Researcher: The target is a type II toxin-antitoxin toxin of the RelE/ParE family from Balneolaceae, and the binder is a nanobody.

Target sequence: MKLILFTGAAREDYQEAKKWYSEIDQHLGEHFESSIDHALRRVLENPVQFPIVSGDTRKALVRRFPFSVFYIIDEFNIVITAILHHRRNPKHQNR

Starting nanobody: QVQLQESGGGLVQAGGSLRLSCAASGSSDDIQAAGWYRQAPGKQRELVAAITIFGITNYANSVKGRFTISRDNAANTVYLQMNSLKPEDTAVYYCNVNLQEGNGDFYQYWGQGTQVTVSS

Predicted structure:
């Protein structure tokens, strides 16, 4: 079991996406949070189960939402580097 | 200089409860992630509870349902509520917090450890 850290960019990604869904419907914002939580728990269960997509960065799909969690594995931590809509690419966002 | 003050350990009978506290001082930065580790004699240090900056928690199977990690951002403090304690919970408990300097690197800090002893 490792700790989960969010980069500043990933924190902004999370907050922006949650806000956007919550402004549509609070229930939808709560479902988004639960889907992120689920993705993070799967990463913690086996951090290497998801594919590398660039350098050391891995991508885990978020269920029921068109988002992915991008992360790297550190000795003691999982570092979440981005949470992006599928139209976005971390390479193009300089992440 | 960041310092961690751990408290709340001690001797308790099986079935009892304790609440550990870990207060960070010397920085105005928010705790980005924190965890409680424990180490019993002759065993490896294990992470038993963890919390993210968004309040997402995770627990070792051996403590799930009995231990609750929480945080108070205004006090820069992390708590571990330990209920239904068992003799096998006897260990030194260590707080670990991660702070971030600006948007740069994460720095981890360890408490000195607090003894928890659960007697039958």
């Amino acid at each position: 079991m490792k700790l989960i850290l969010f980069t500043g960019a990933a924190r902004e990604d999370y907050q922006e996406a949650k806000k956007w869904y919550s402004e549509i419907d609070q229930h939808l914002g709560e479902h988004f949070e639960s889907s992120i939580d689920h993705a993070l728990r799967r990463v913690l269960e086996n951090p290497v189960q998801f594919p590398i997509v660039s350098g050391d960065t891995r991508k885990a799909l978020v269920r029921r939402f068109p988002f992915s969690v991008f992360y790297i594995i550190d000795e003691f931590n999982i570092v979440i580097t981005a949470i992006l809509h599928h139209r976005r690419n971390p390479k193009h966002q300089n992440r | 200089q960041v310092q961690l003050q751990e408290s709340g350990g001690g001797l308790v009978q099986a079935g009892g409860s304790l609440r550990l506290s870990c207060a960070a001082s010397g920085s105005s930065d928010d705790i980005q992630a924190a965890g409680w580790y424990r180490q019993a004699p002759g065993k490896q240090r294990e992470l038993v509870a963890a919390i993210t900056i968004f309040g997402i928690t995770n627990y070792a199977n051996s403590v799930k349902g009995r231990f609750t990690i929480s945080r108070d951002n205004a006090a820069n403090t992390v708590y571990l509520q330990m209920n239904s304690l068992k003799p096998e919970d006897t260990a030194v408990y260590y707080c670990n917090v991660n702070l971030q300097e600006g948007n740069g690197d994460f720095y981890q800090y360890w408490g000195q450890g607090t003894q928890v002893t659960v007697s039958s």

Where is the site?

Modeller: It spans the target's N-terminal residues and strand (M1 to T7), the helix after them (R11, Y14, Q15), another helix (D37, L40, R41, L44) and strand residues N77 and V79. All structures and outcomes here are computed, with no experimental check. Nanobody numbering is sequential, and each mutant is compared with the working design, which carries forward unless a mutant beats it.

Researcher: Would ordering Q32Y, A33E, I56D and T57V together give me a better binder?

Modeller: No, a far worse one is predicted, with no reliable pose. In the starting nanobody, Q32 hydrogen-bonds to target R11 and the T57 backbone to target R41. The new acids replace side chains near target I4, L5 and D37, plausibly poor neighbours for negative charge.

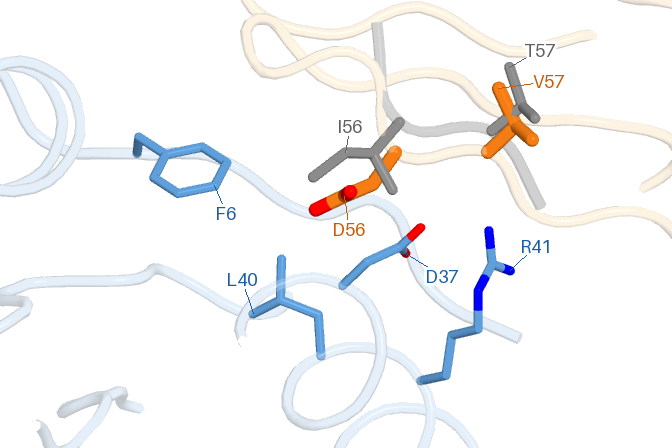
I56D and T57V laid onto the earlier pose near target F6, D37, L40 and R41, with old side chains gray, new ones orange and target residues blue. In every panel, a dashed line is a polar contact in that particular model; the text counts only contacts that most of the models share.

Researcher: Should A34N with T57I count as gaining binding?

Modeller: No, predicted binding falls sharply. CDR1's A34 grazes target L3, whereas asparagine makes no lasting contact. I57 keeps the backbone bond to target R41, but binder Q32 and Q100 both lose their hydrogen bonds to target R11. Gains elsewhere apparently don't compensate.

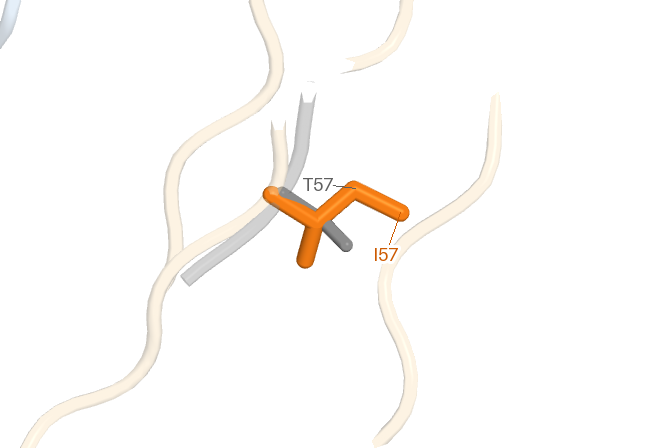
The binder's T57I, with no target residue close enough to draw.

Researcher: How would you classify F54I with N58T?

Modeller: Strongly affinity-reducing, by prediction. Both are in CDR2. F54 lies against target F6, R11, Y14 and Q15, while isoleucine reaches only F6 and Y14, suggesting that a broad ring fills this spot better. T58 keeps target L44 but loses M1, and binder Q100 lets go of R11.

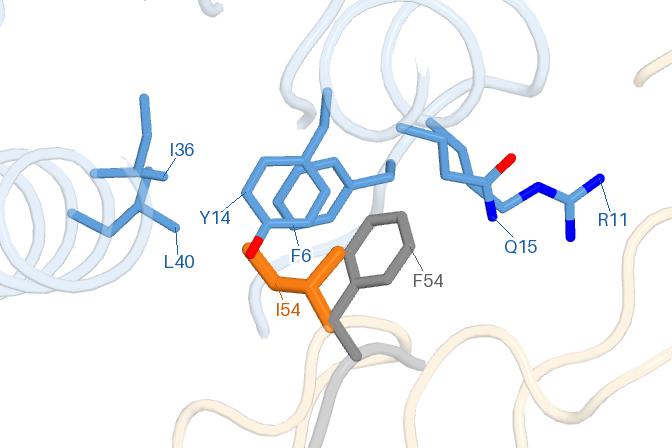
F54I among target F6, R11, Y14 and Q15.

Researcher: What would you anticipate from Y59L with F106Y?

Modeller: A decline in predicted binding. Binder position 59 only brushes target M1 either way. In CDR3, Y106 keeps the phenylalanine's contact with target L5 and adds a hydrogen bond to the F6 backbone, so the contacts don't explain the loss.

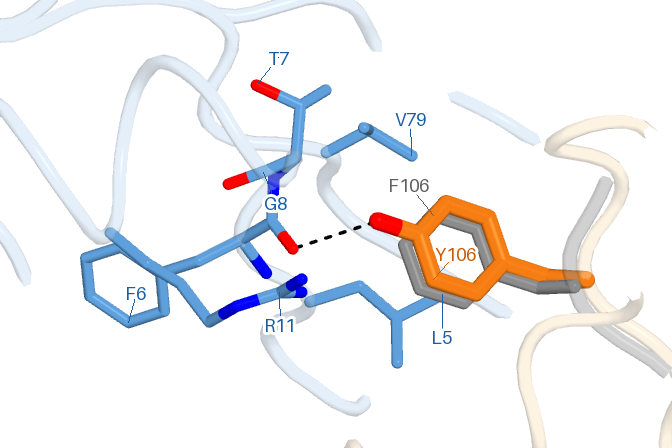
F106Y near target L5, F6, T7 and V79.

Researcher: True or false: A50K, F54L, T57S and Y59L would cost binding.

Modeller: True, the predicted loss is large, and no dependable pose emerges. Lysine puts a long, charged chain where binder A50 skims the hydrophobic target L3, and leucine removes the ring at 54. Either could matter.

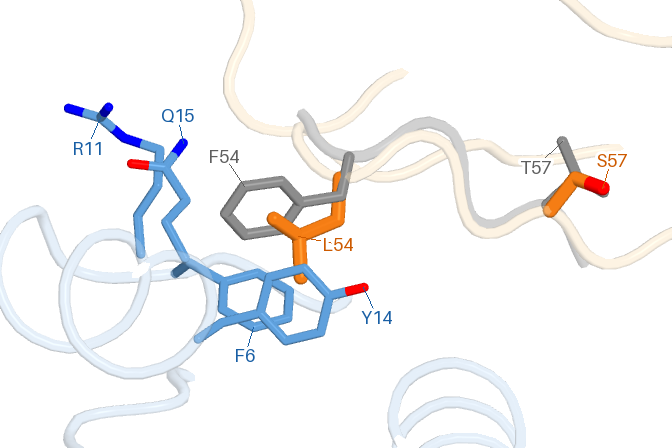
F54L and T57S, with target F6, R11, Y14 and Q15.

Researcher: Would a mutant with G35L, T52G, T57A and N58Q be a better order?

Modeller: No, it is predicted to be far worse and cannot be placed with confidence. Glycine removes the binder side chain that rests on target I4 and F6, while leucine adds bulk at G35, close to target L3. I can't separate these from the other changes.

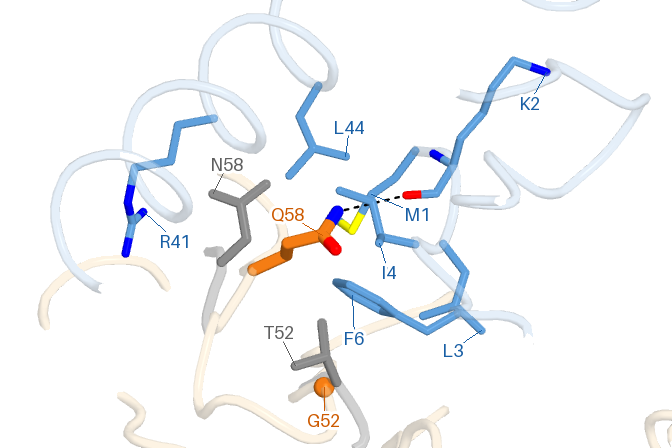
N58Q and T52G, with target M1, I4, F6 and L44.

Researcher: Is Q32A, N58R, N96T and N98Y a gain-of-binding combination?

Modeller: No, it is expected to lose binding. A32 gives up the hydrogen bond to target R11, T96 loses a faint touch on L3, and R58 brings positive charge beside target R41, probably a repulsion. In CDR3, Y98 does extend the asparagine's contact with target L5 to L3 and N77.

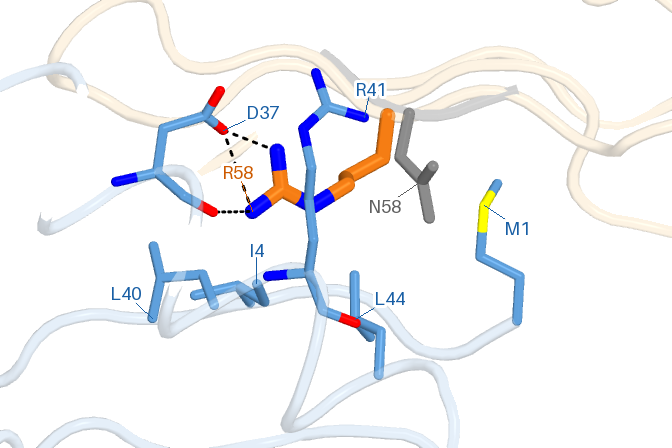
N58R near target M1, R41 and L44.

Researcher: Is Q32N with N98Y enhancing, reducing or neutral?

Modeller: Affinity-enhancing in the prediction, and it becomes the working design. The shorter N32 hydrogen-bonds to the target's F6 backbone instead of R11, which now forms a salt bridge with binder D30. Y98 covers target L3 and L5 and hydrogen-bonds to N77, a sensible match for a ring with a polar tip. Binder I53 also gains target F6. Y98 appeared in the previous mutant too, so its companions evidently matter.

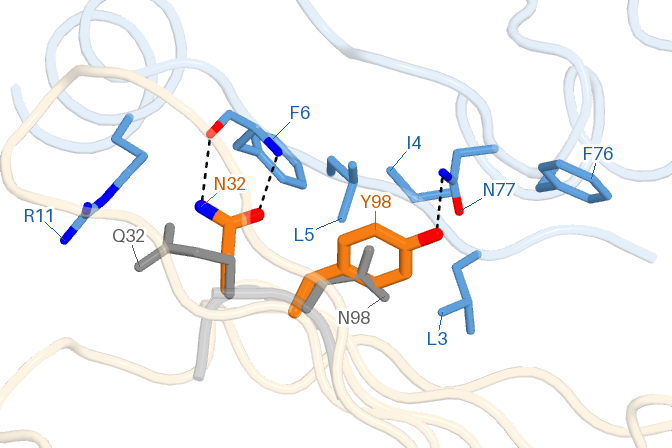
N98Y and Q32N, with target L3, L5, F6, R11 and N77.

Researcher: What would you expect from A33I with A50L?

Modeller: A steep predicted decline, without a trustworthy pose. Both binder alanines sit lightly against the target's N-terminal stretch, A33 by L3, I4 and L5, and A50 by M1 and L3. Larger hydrophobic groups suit that chemistry, so I suspect there isn't room.

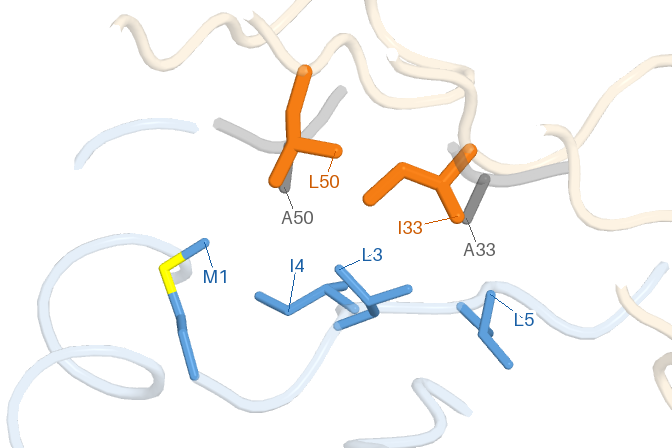
A33I and A50L beside target M1, L3, I4 and L5.

Researcher: True or false: Y98V with F106Y gives up some binding.

Modeller: True, as modelled. Valine keeps target L5 but cannot reach L3 or N77, and the binder's D30 salt bridge to R11 disappears. Y106 again bonds to the target's F6 backbone, and again in a mutant that fares worse.

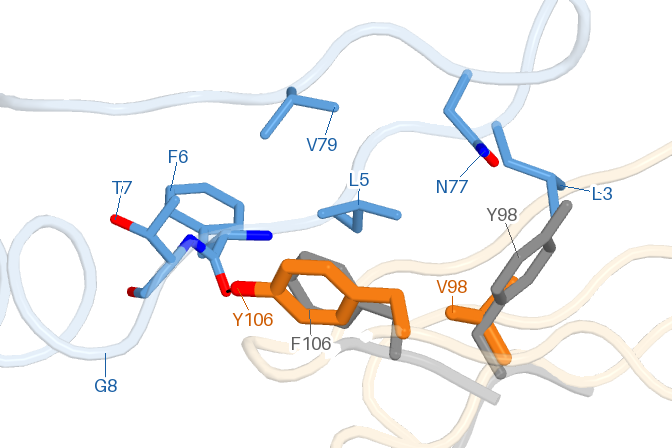
F106Y and Y98V, with target L3, L5, F6 and N77.

Researcher: Would I get a better binder by ordering A50R, T52S, F54A and N58G?

Modeller: No, a much worse one is expected. R50 gains a hydrogen bond to the target's K2 backbone, but the other changes strip CDR2 of side-chain surface. S52 loses target F6, A54 loses R11 and Q15, and G58 loses L44. That probably outweighs the new bond.

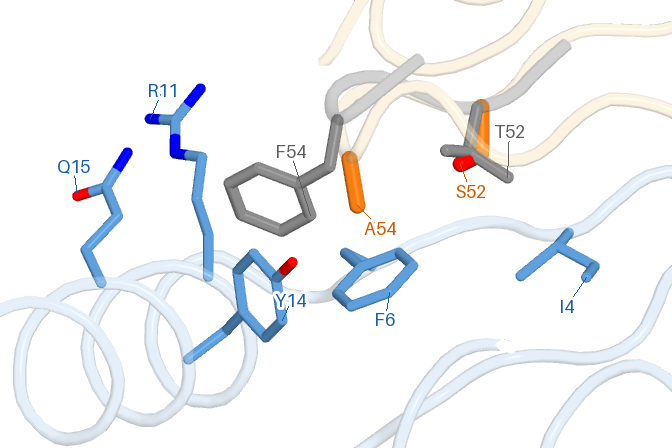
F54A and T52S near target I4, F6, R11, Y14 and Q15.

Researcher: Does D30R with N103L gain binding?

Modeller: No, predicted binding is about the same, so the working design stays. R30 loses the salt bridge to target R11, while the binder's G102 backbone picks up a hydrogen bond to it, perhaps in compensation. Binder position 103 contacts target G8 with either side chain.

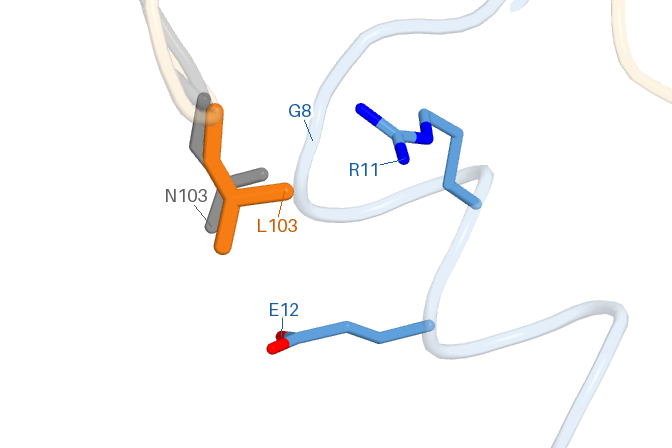
N103L near target G8, R11 and E12.

Researcher: Which class does N32D with F54Y fall in?

Modeller: Affinity-reducing, as computed. D32 keeps the bond to the target's F6 backbone and forms a salt bridge with R11, but binder D30 loses its own, so this looks like an exchange. Y54 retains target F6 and Y14 while losing R11 and Q15.

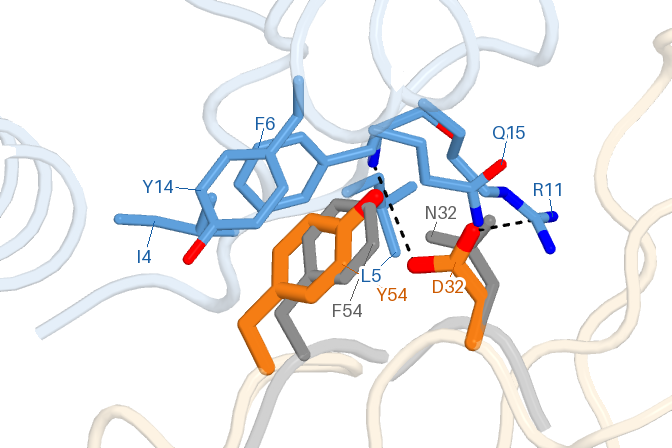
F54Y and N32D, with target F6, R11, Y14 and Q15.

Researcher: What outcome do you anticipate for A33E, I56Y, Y98K and G102Y?

Modeller: A large predicted decline, with no convincing pose. Binder positions 33 and 98 both become charged beside target L3 and L5, which may be costly on so hydrophobic a surface. The tyrosines also add bulk near target D37 and R11.

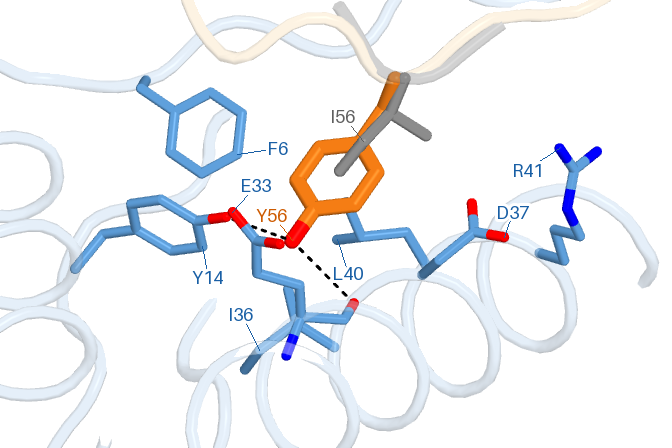
I56Y near target Y14, D37, L40 and R41.

Researcher: True or false: I56L, T57P, Q100L and G102P would weaken binding.

Modeller: False, it is predicted to gain binding, and this is the new working design. In CDR2, L56 extends the isoleucine's contact with target D37 to L40 and R41. P57 keeps the backbone bond to R41 and may stiffen the loop. In CDR3, L100 gives up the hydrogen bond to target R11, and P102 makes no lasting contact. Binder D29 now joins D30 in pairing with R11, and F106 gains target V79. No single change can take the credit.

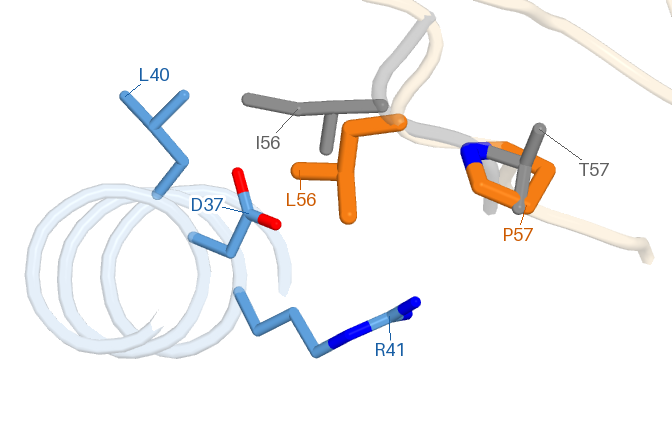
I56L and T57P beside target D37, L40 and R41.

Researcher: Would ordering D29Y with F54M improve on that?

Modeller: No, it is predicted to bind worse. Y29 loses the salt bridge to target R11, and the flexible M54 holds target F6 and Y14 but not R11 or Q15. Both changes take a partner from the same arginine.

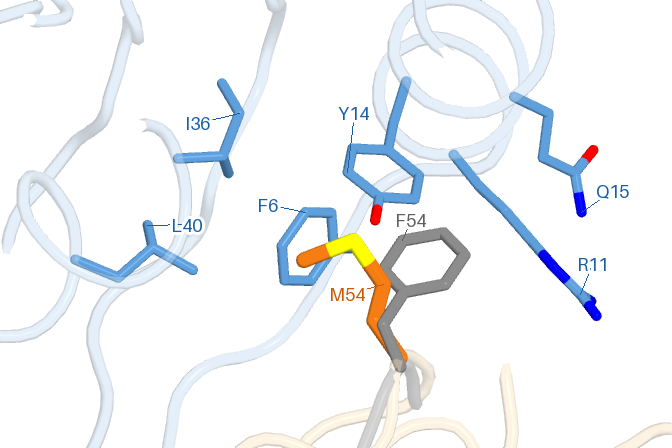
F54M among target F6, R11, Y14 and Q15.

Researcher: Should A50L, T52L, F54Y and L100N be considered a gain?

Modeller: No, modelled binding drops heavily. L50 adds target M1, L52 keeps I4, Y54 hydrogen-bonds to Q15, and N100 to R11. However, binder D29 and I53 lose R11, and L56 loses target L40. The larger side chains may shift CDR2, though the contacts don't clearly account for so big a drop.

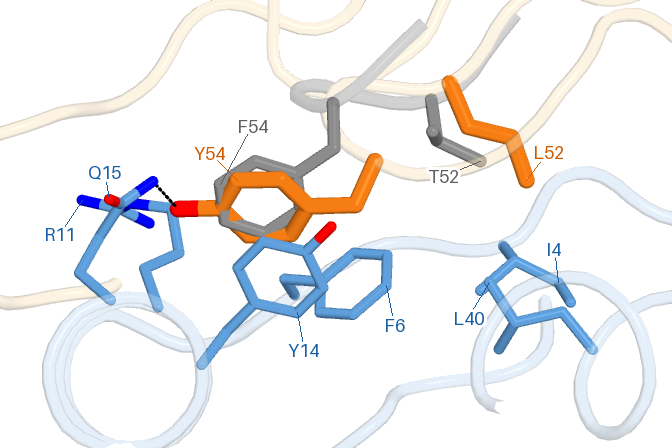
F54Y and T52L, with target I4, F6, R11, Y14 and Q15.

Researcher: How do you classify D29G with P57I?

Modeller: Strongly affinity-reducing, according to the prediction. G29 removes a salt bridge to target R11. I57 keeps the backbone bond to target R41, so any cost there may come from loop shape. The earlier mutant with I57 also fared much worse, though neither isolates it.

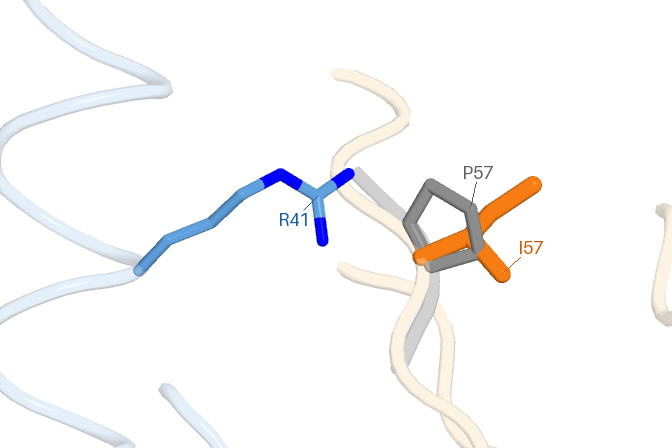
P57I beside target R41.

Researcher: Which design is best overall?

Modeller: The one carrying Q32N, I56L, T57P, N98Y, Q100L and G102P. It is predicted to bind far better than the starting nanobody, with a confidently modelled interface.

Final sequence: QVQLQESGGGLVQAGGSLRLSCAASGSSDDINAAGWYRQAPGKQRELVAAITIFGLPNYANSVKGRFTISRDNAANTVYLQMNSLKPEDTAVYYCNVYLLEPNGDFYQYWGQGTQVTVSS

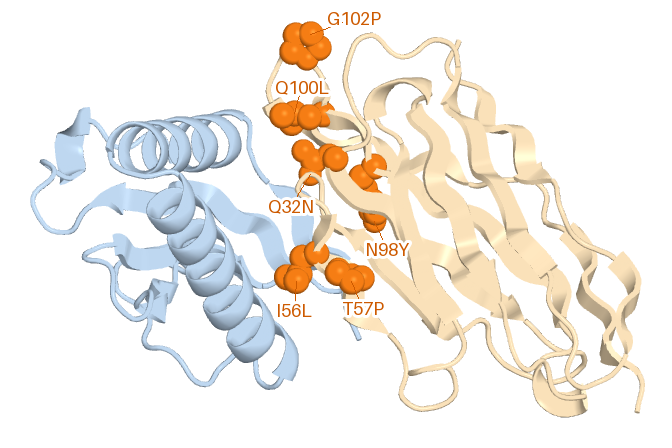
The final complex, with the target pale blue, the binder pale orange and side chains that differ from the start as orange spheres.

Researcher: What does this target want from a binder?

Modeller: The predictions favor hydrophobic cover along its N-terminal strand, with polar partners at the edges. On the binder, that means tyrosine at 98 for target L3, L5 and N77, phenylalanine at 106 for L5 through T7 and V79, and asparagine at 32 for the F6 backbone. Binder L47, T52 and N58 cover target M1, K2, I4 and L44.

For the helices, they favor phenylalanine at binder position 54 against target F6, R11, Y14 and Q15; every mutant replacing it does worse. Binder L56 and P57 suit the region around target R41. Acidic D29 and D30 meet target R11, although D30 appears dispensable in the setting tried.

The predictions argue against bulk or charge at binder positions 33 and 50, positive charge at 58, shrinking the CDR2 side chains that touch the target, and trading hydrophobic fit for an extra hydrogen bond. Because the changes always come in groups, each of these preferences is an inference.